# An arginine-capped strand on DnaA and the minibinder built against it

The most distinctive feature of this site is an arginine at the end of an exposed target strand, where it offers both a positive charge and backbone hydrogen bonds. The target is the chromosomal replication initiator protein DnaA from Eubacteriales, possibly only one domain of it. No laboratory affinity measurement supports what follows: structures and binding outcomes alike are predictions.

Target sequence: MPPALDIEQLKAASFVDKKENLILYGLVGTGKSHLATAIGVAACSSGKRVRFFRTASLVNQLSESKAKGELKRFMKLIEKTDLLICDEWGYIPFEKEGSQLLFQVISECYERRSVIITTNLEFSKWNGIFYDEKLTSAIIDRLVHHSHLLVYTGPSHRLTHSTMKSQ

Starting minibinder, 71 residues: MRIYIFASPEEVERVGRNILARGREYAEQGVTFRVEIEGNTIIADLESDDQLDLLAEVLAENADAFELVLR

This is the structural model for those sequences.
């Protein structure tokens, strides 16, 4: 049954216990970043370790860490996190290396920890921001497999539960 | 309950300053909020959903990367 989750259920952080993802989709200026951060603070209040990144900042830090030979150390920080928040996913197209590094992060999180993504791009437009179609499909598969999709349209926003398996 | 926020010193200063600026506005609505700043750390005491929302709003607007830990 694809039940609608309300904001109070998300703040209870049960999706973090289940290693499920949350995708907050909506137009710019609809409060997605605030909601994602509020969920993160609430999860922390229940004992979860939370890391937040603007997605562009995450890509920059991954690239810098790789250039310094420190990528493994950076990935260990991700591995110790219960909830990773990647804000503003797809606001700026990524180069090939950035897309590959993001895929590495998402793959490390798959079924091991929860990820929140905030974005204003529907999945059909993700090919335009990740370097190639195969990488885009792999990223979507990892993020969506055990996820909840929240379509944020203001006061009457709608949460949609989705479990999609890569075929 | 007491949440520790780790970020760069510049982001910690910016977030702290914005919490103070918004604290006066929220105090008029009955929401009080206390933070302590130590180097690259903000320590926030959260007792209500209003305080949680204030912290989340300031963080979302002013920080590019941070970690949250309960202690």
């Amino acid at each position: 049954m694809p039940p609608a989750l309300d904001i109070e259920q998300l703040k209870a952080a049960s999706f973090v216990d289940k290693k499920e993802n949350l995708i907050l989709y909506g137009l710019v200026g609809t409060g997605k970043s605030h909601l994602a951060t509020a969920i993160g603070v609430a999860a922390c209040s229940s004992g979860k370790r939370v890391r937040f990144f603007r997605t562009a900042s995450l890509v920059n830090q991954l690239s810098e860490s790789k250039a310094k030979g420190e990528l493994k150390r950076f990935m260990k920080l991700i591995e110790k996190t219960d909830l990773l928040i990647c804000d503003e996913w797809g606001y700026i197209p990524f180069e090939k290396e950035g897309s590959q590094l993001l895929f590495q992060v998402i793959s490390e999180c798959y079924e091991r920890r929860s990820v929140i993504i905030t974005t204003n791009l529907e999945f059909s437009k993700w090919n335009g921001i990740f370097y190639d179609e195969k990488l885009t499909s792999a990223i979507i598969d990892r993020l969506v497999h055990h996820s909840h999709l929240l379509v944020y349209t203001g006061p009457s926003h709608r949460l949609t539960h989705s479990t999609m398996k890569s075929q | 309950m007491r949440i520790y926020i780790f970020a760069s010193p510049e982001e910690v200063e910016r977030v702290g300053r914005n919490i103070l600026a918004r604290g006066r506005e929220y105090a008029e609505q009955g929401v009080t909020f206390r933070v302590e700043i130590e180097g690259n750390t903000i320590i926030a005491d959260l007792e209500s959903d209003d305080q949680l929302d204030l912290l989340a709003e300031v963080l979302a607007e002013n920080a590019d990367a941070f970690e949250l830990v309960l202690r």

The arginine is target Arg54. In the starting model, the binder's strand 4 lies along target strand residues 50 to 54. Backbone hydrogen bonds link binder Asp64, Phe66 and Leu68 to target Arg54, Phe52 and Val50, and Asp64 also forms a salt bridge with Arg54. Beside this strand, binder helix 2 rests on target helix residues, including Ser33, His34, Thr37, Ala38 and Val41. Binder Asp53 forms a salt bridge with target Lys11, and binder Glu67 does the same with target Arg51.

Each round applies one or more replacements to the current lead, the best design so far. The starting design is the first lead.

## P9S and G23L

Binder Pro9 sits in a loop and Gly23 in helix 1, and neither has a lasting contact with the target. With both replaced, computed binding goes up, and the double variant becomes the current lead. Ser9 and Leu23 still do not reach the target, although small shifts appear elsewhere, such as binder Ala56 now meeting target Val41. The benefit may come through the binder's own fold, since leucine is less flexible than glycine, but the contacts do not settle it.

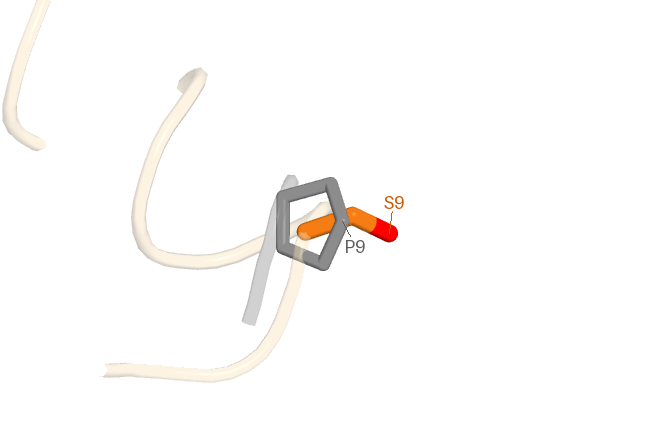
P9S in close-up, old side chain gray and new one orange, with no target residue (blue elsewhere) close enough to be drawn. The close-ups each come from a single predicted structure, whose polar contacts are dashed; some don't hold up in repeat predictions, and the text doesn't count them.

## A65Q, E67Q and L70Q

All three positions lie on strand 4. In the lead, binder Ala65 rests on target Phe53, Glu67 forms salt bridges with Arg49 and Arg51, and Leu70 covers Cys44 and Gly47. Computed binding goes down for the triple variant, so the lead is kept. Gln65 adds a hydrogen bond to target Gln61, Gln67 keeps only a hydrogen bond and packing at Arg51, and the Gln70 side chain bonds to the backbone of Cys44 and Ser45. A likely factor is the loss of negative charge beside two arginines, though the three replacements cannot be separated.

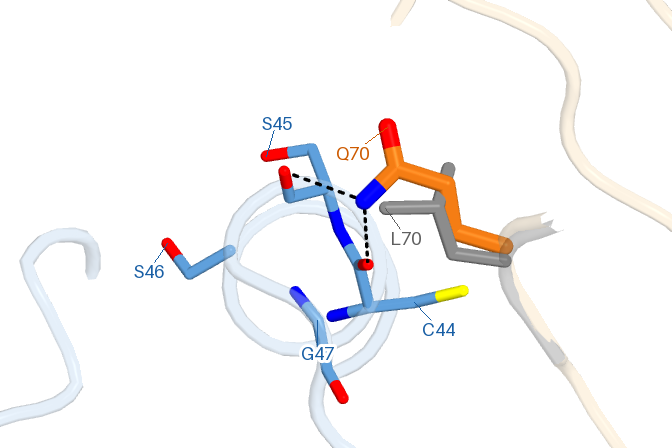
L70Q in close-up, with target Cys44, Ser45, Ser46 and Gly47.

## A56L, D64W and E67W

Binder Ala56, on helix 2, touches target Thr37, Ala38 and Val41. Asp64 holds Arg54 through its backbone and its charge, and Glu67 pairs with Arg49 and Arg51. Together the replacements send computed binding down sharply, and the lead stands. The model no longer places the binder with confidence, so no new contacts can be read. Three larger side chains at a close-fitting surface may simply be too bulky, but the round does not show which matters most.

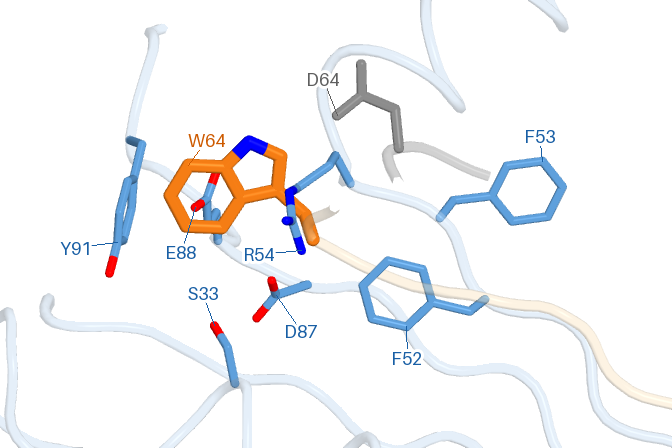
D64W laid onto the earlier design's pose, with target Arg54, Phe52, Phe53 and neighboring residues.

## A7L, E28P and L52M

Binder Ala7, in a loop, and Glu28, in helix 1, are away from the target. Leu52, on helix 2, packs against target Val41 and Ser45. Here computed binding goes up, and this variant replaces the current lead. Met52 keeps Val41 but gives up Ser45, while Leu7 and Pro28 gain nothing at the interface. Methionine preserves the greasy character that suits Val41, yet the contact list is no richer, so the source of the improvement remains open.

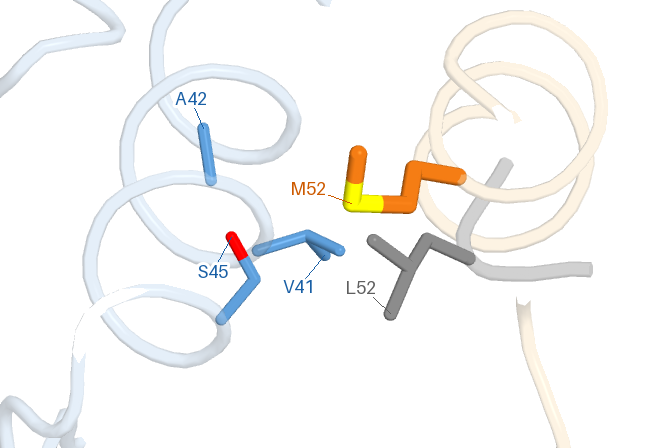
L52M in close-up, with target Val41, Ala42 and Ser45.

## D50E and V69I

Binder Asp50, on helix 2, has no target partner, and Val69, on strand 4, only grazes target Cys44. Computed binding neither rises nor falls to any meaningful degree, and the lead is unchanged. Glu50 remains without a partner, while Ile69 brushes Arg49 as well as Cys44. Both replacements conserve character, acid for acid and greasy for greasy, which fits the flat result.

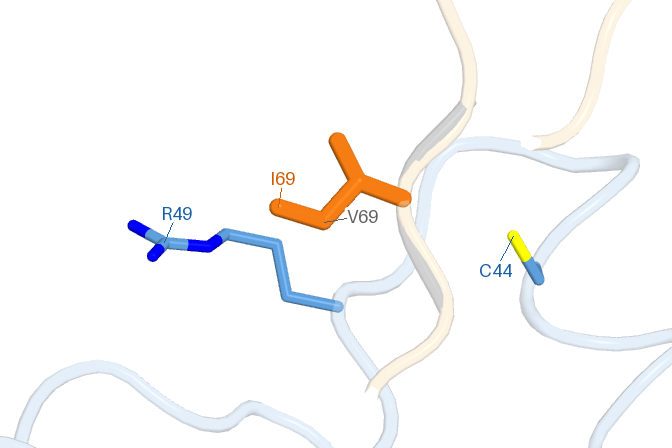
V69I in close-up, with target Cys44 and Arg49.

## Q29L, L54E and F66Y

Binder Gln29 and Leu54 lie on helices 1 and 2 without target contacts. Phe66 is central to strand 4, stacking against target Phe52 and sharing backbone hydrogen bonds with it. Down goes computed binding, by a large margin, and the lead is retained. Tyr66 nevertheless keeps every listed contact of Phe66, so the interface does not explain the drop. One possibility is that L54E places a charge where the binder's own fold needs a greasy residue.

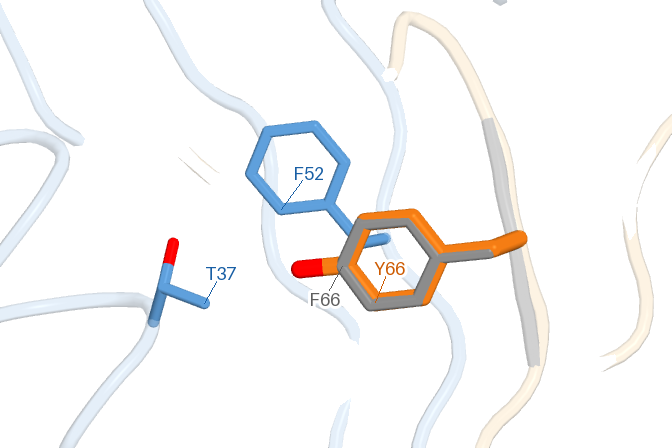
F66Y in close-up, with target Thr37 and Phe52.

## E25D and D64N

Binder Glu25 is on helix 1, clear of the target. Asp64 has the backbone pairing, packing and salt bridge at target Arg54. This round leaves computed binding essentially level, and the lead does not change. Asn64 loses the salt bridge but keeps the backbone pairing and the packing, which may be enough to hold this end of the strand.

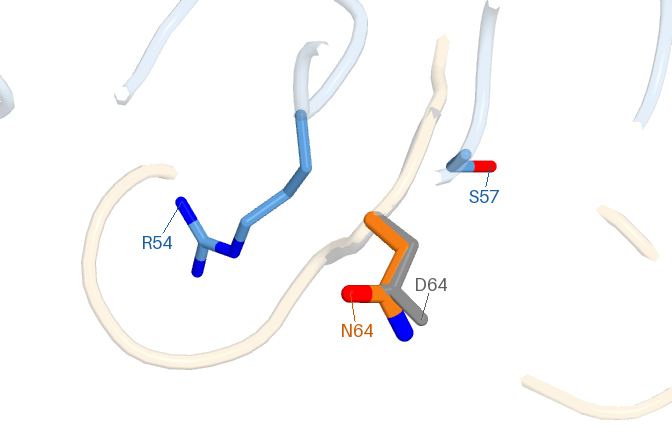
D64N in close-up, with target Arg54 and Ser57.

## E25L, Q29H and L68F

Glu25 and Gln29 again lie off the interface. Binder Leu68 fills a greasy patch formed by target Val41, Cys44 and Val50, and its backbone bonds to that of Val50. With the three replacements in place, computed binding goes down steeply, and the lead holds. Phe68 keeps all these contacts and adds Gly40, so contact number is a poor guide here. The larger ring may crowd the patch, although the helix 1 replacements could also contribute.

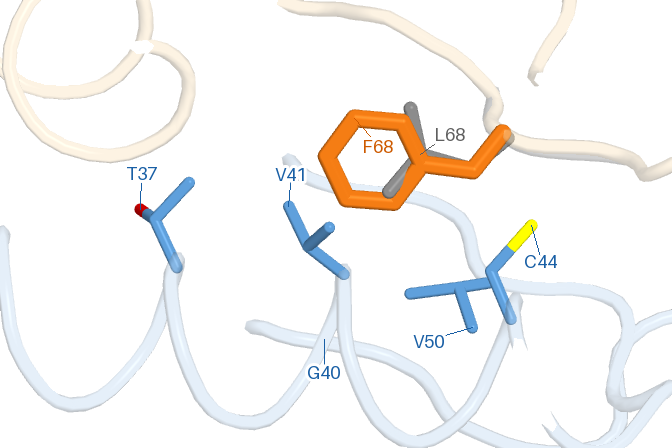
L68F in close-up, with target Thr37, Gly40, Val41, Cys44 and Val50.

## Y26F, E61Q and D64Y

Binder Tyr26 has no target contact, Glu61 lightly touches target Arg54, and Asp64 makes its usual charged and backbone contacts there. The result is a computed binding level much like the lead's, so the lead carries on. Tyr64 retains the backbone pairing and packing without the salt bridge, and the backbone of Gln61 now bonds to Arg54. Elsewhere, binder Asp53 exchanges its salt bridge with Lys11 for a hydrogen bond to His34. The preserved backbone contacts at Arg54 may offset the lost charge.

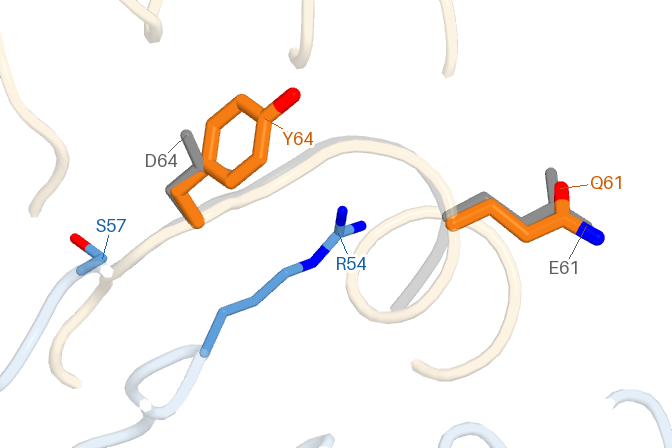
D64Y and E61Q in close-up, with target Arg54 and Ser57.

## L59F and A65T

Binder Leu59, on helix 2, lightly touches target Thr37, and Ala65 rests on Phe53. Computed binding goes down by a large amount with this pair, leaving the lead in place. Phe59 still brushes Thr37, and Thr65 keeps Phe53 while adding hydrogen bonds to Ser57 and Gln61. On paper the interface looks better, so the contacts do not account for the loss. The added bulk of Phe59 is one suspect, but not an isolated one.

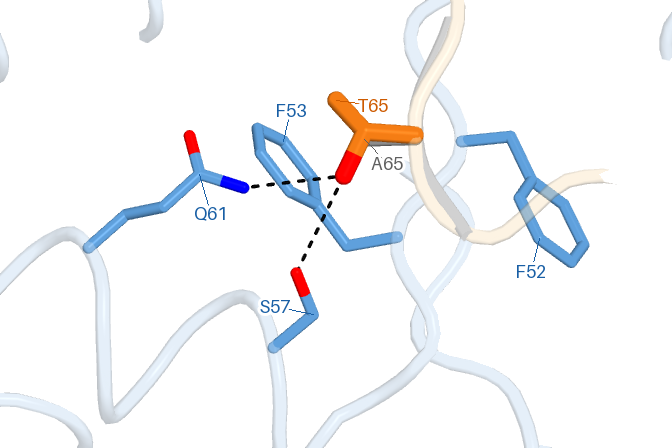
A65T in close-up, with target Phe52, Phe53, Ser57 and Gln61.

## A63L, L68E and L70K

The backbone of binder Ala63 bonds to target Arg54. Leu68 occupies the patch of Val41, Cys44 and Val50, and Leu70 covers Cys44 and Ser45. Large again, the change in computed binding is downward, and the lead survives. The binder's placement becomes uncertain, so its contacts cannot be described. Putting charges where two leucines meet a largely uncharged surface is a plausible cause, with A63L unresolved.

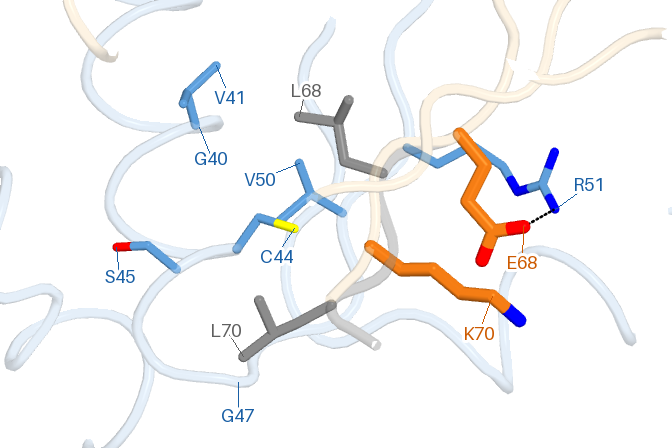
L68E and L70K in close-up, with target Val41, Cys44, Ser45, Val50 and neighboring residues.

## D50E, D53T and D64N

Asp50 faces no target residue. Binder Asp53 has a salt bridge with target Lys11 and a backbone hydrogen bond to His34, and Asp64 makes its familiar contacts with Arg54. Even so many charge changes leave computed binding practically where it was, and the lead remains. Thr53 loses both of its contacts, Asn64 keeps its backbone pairing and packing, and binder Glu61 picks up a hydrogen bond to His34. That new bond may compensate in part.

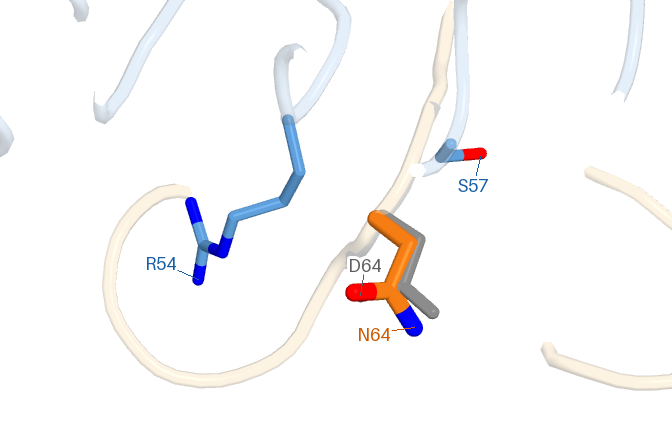
D64N in close-up, with target Arg54 and Ser57.

## A60S and D64Y

Binder Ala60, on helix 2, sits against target Ser33, and its backbone bonds to Arg54, the residue Asp64 also holds. No real movement in computed binding follows, and the lead is kept. Ser60 preserves both contacts and adds Thr37, while Tyr64 again gives up only the salt bridge. Serine is barely larger than alanine, which may be why it fits.

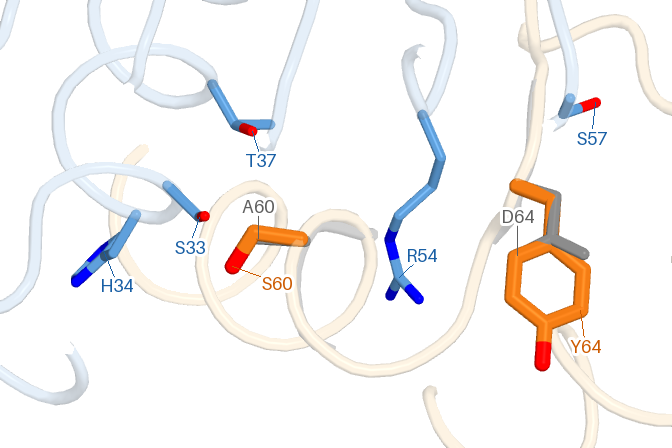
A60S and D64Y in close-up, with target Ser33, His34, Thr37, Arg54 and Ser57.

## E25W, A56Q and A65L

Glu25 lies away from the target, Ala56 nestles against Thr37 and Ala38, and Ala65 against Phe53. Computed binding goes far down, and the lead is not displaced. No reliable placement emerges, so there are no new contacts to compare. Longer side chains at two alanine positions may prevent a close approach, though Trp25 could also matter.

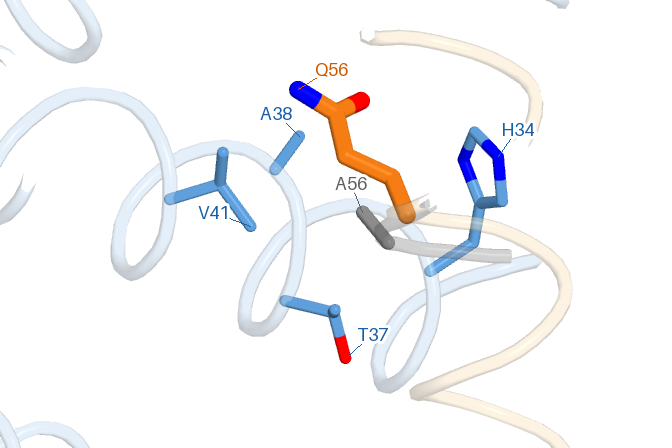
A56Q in close-up, with target His34, Thr37, Ala38 and Val41.

## L46H and E57M

Binder Leu46, on strand 3, grazes target Val41, and Glu57, on helix 2, packs against His34. The pair makes computed binding go down, plainly though not drastically, and the lead stays. Met57 still covers His34, and His46 grazes Ser45 in addition to Val41. With contacts so nearly intact, the loss is unexplained; removing an acid beside a histidine may play some part.

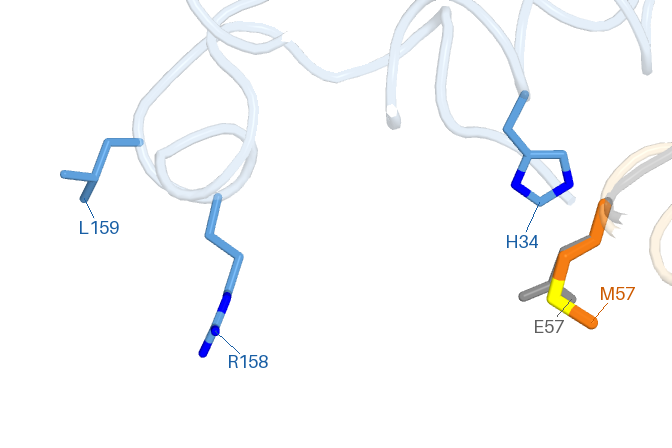
E57M in close-up, with target His34, Arg158 and Leu159.

## E25D, Q29N and A56Q

Glu25 and Gln29 are off the interface, whereas Ala56 touches Thr37 and Ala38. Computed binding goes down heavily, and the lead is unaltered. This time the binder is placed, and Gln56 keeps both contacts, but the surroundings suffer: Asp53 loses Lys11, Ala60 loses Ser33 and Leu68 loses Val50. A longer polar side chain at position 56 may push neighboring contacts out of register, although Q29N is not excluded.

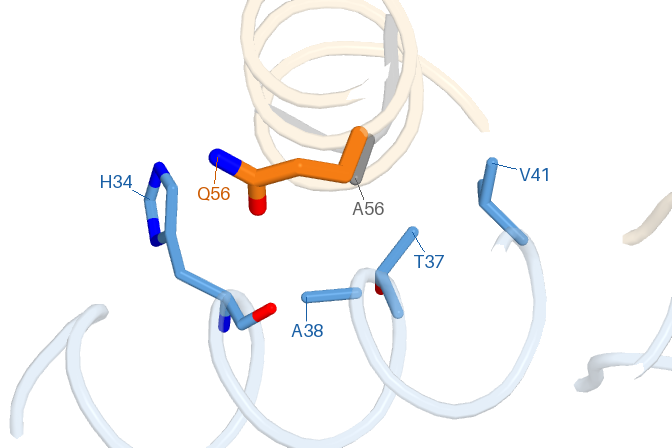
A56Q in close-up, with target His34, Thr37, Ala38 and Val41.

## M52T and A56L

These helix 2 neighbors cover adjoining target residues, Met52 on Val41 and Ala56 on Thr37 and Ala38. Their joint replacement takes computed binding down by a wide margin, so the lead persists. Confidence in the binder's position is lost, and with it any view of new contacts. Excess bulk at position 56 and a shorter, more polar residue at 52 are both credible causes.

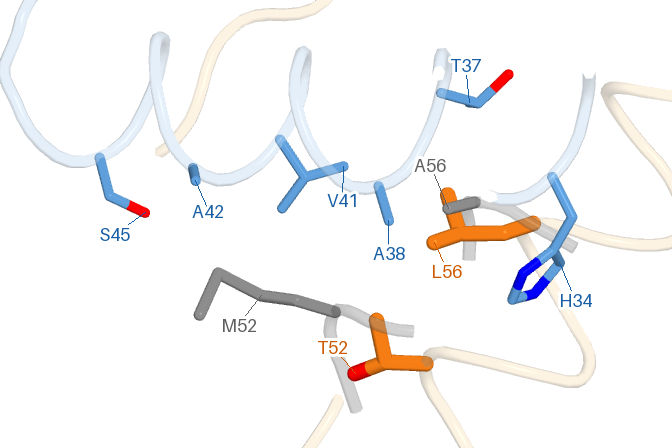
A56L and M52T in close-up, with target His34, Thr37, Ala38, Val41, Ala42 and Ser45.

## A56D, E57L and F66L

Ala56 sits on Thr37 and Ala38, Glu57 on His34, and Phe66 on Phe52, with backbone pairing. Replacing all three costs a great deal of computed binding, and the lead is untouched. The model offers no trustworthy pose. A charge at Ala56 and the loss of an aromatic ring opposite Phe52 could each do harm, and the round cannot divide the blame.

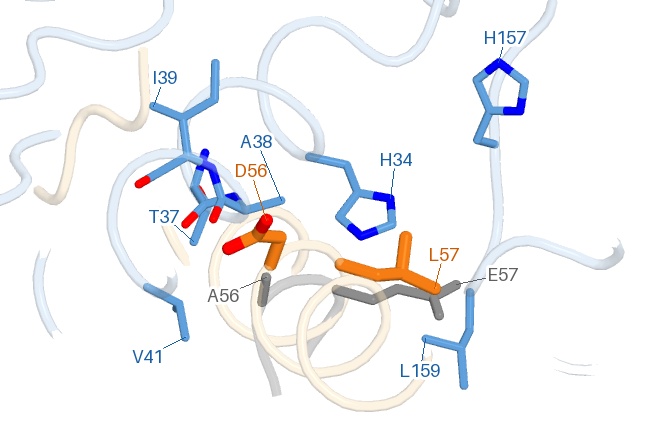
A56D and E57L laid onto the earlier design's pose, with target His34, Thr37, Ala38 and neighboring residues.

## L59R and V69I

Binder Leu59 lightly touches target Thr37, and Val69 just reaches Cys44. Sharply downward is the direction of computed binding, and the lead is retained. The binder can no longer be placed dependably. Since V69I did no harm beside D50E, suspicion falls on L59R, which puts a positive charge where a greasy residue had been.

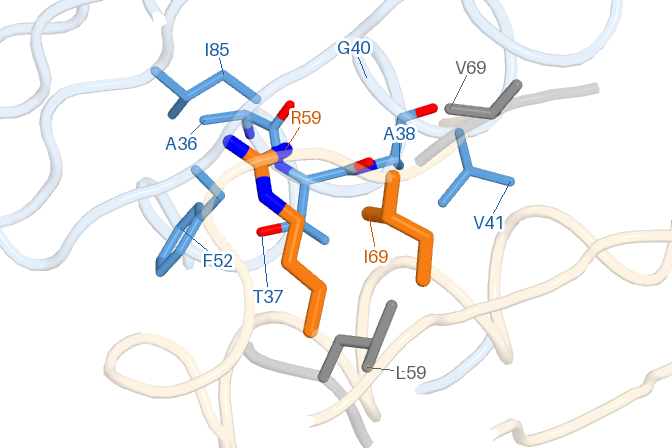
V69I and L59R laid onto the earlier design's pose, with target Thr37, Ala38, Val41, Phe52 and neighboring residues.

## The overall best design

The best design overall is the lead established with A7L, E28P and L52M, which also carries P9S and G23L. Its computed binding is above that of the starting design, and its modelled interface is confident.

Best minibinder: MRIYIFLSSEEVERVGRNILARLREYAPQGVTFRVEIEGNTIIADLESDDQMDLLAEVLAENADAFELVLR

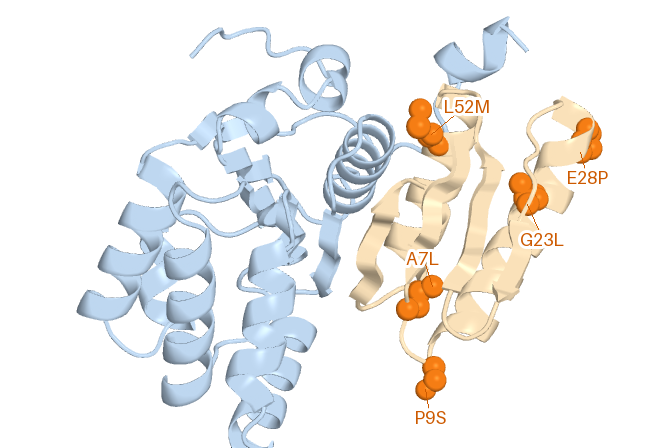
The whole complex, target pale blue and binder pale orange, with side chains that differ from the start as orange spheres.

## What this target wants from a binder

The predictions favor a binder strand that keeps its backbone pairing with target Val50, Phe52 and Arg54. Leucine is the best choice seen at position 68, over Val41, Cys44 and Val50; phenylalanine and glutamate both accompany large losses. Position 66 favors phenylalanine against Phe52, and position 70 favors leucine near Cys44. An acid at 67 suits Arg51. Each of these preferences comes from grouped replacements and keeps that doubt.

On helix 2, small size seems to matter most at position 56: leucine, glutamine and aspartate all appear only in variants with large predicted losses, though never alone. Alanine is likewise favored at 65, while 60 accepts serine. Position 52 favors a greasy residue, leucine or methionine, over Val41, position 59 favors leucine, and position 57 favors glutamate beside His34.

Charge at Arg54 appears less critical than it first looks. Asparagine and tyrosine at position 64 leave predicted binding level in every combination tried, always with the backbone pairing intact. The Lys11 salt bridge also seems dispensable in the company tested. The predictions therefore advise against bulk at 56, charge at 68 or 59, and judging a variant by its number of contacts. They also leave room for gains away from the interface, since both improvements include replacements that never touch the target.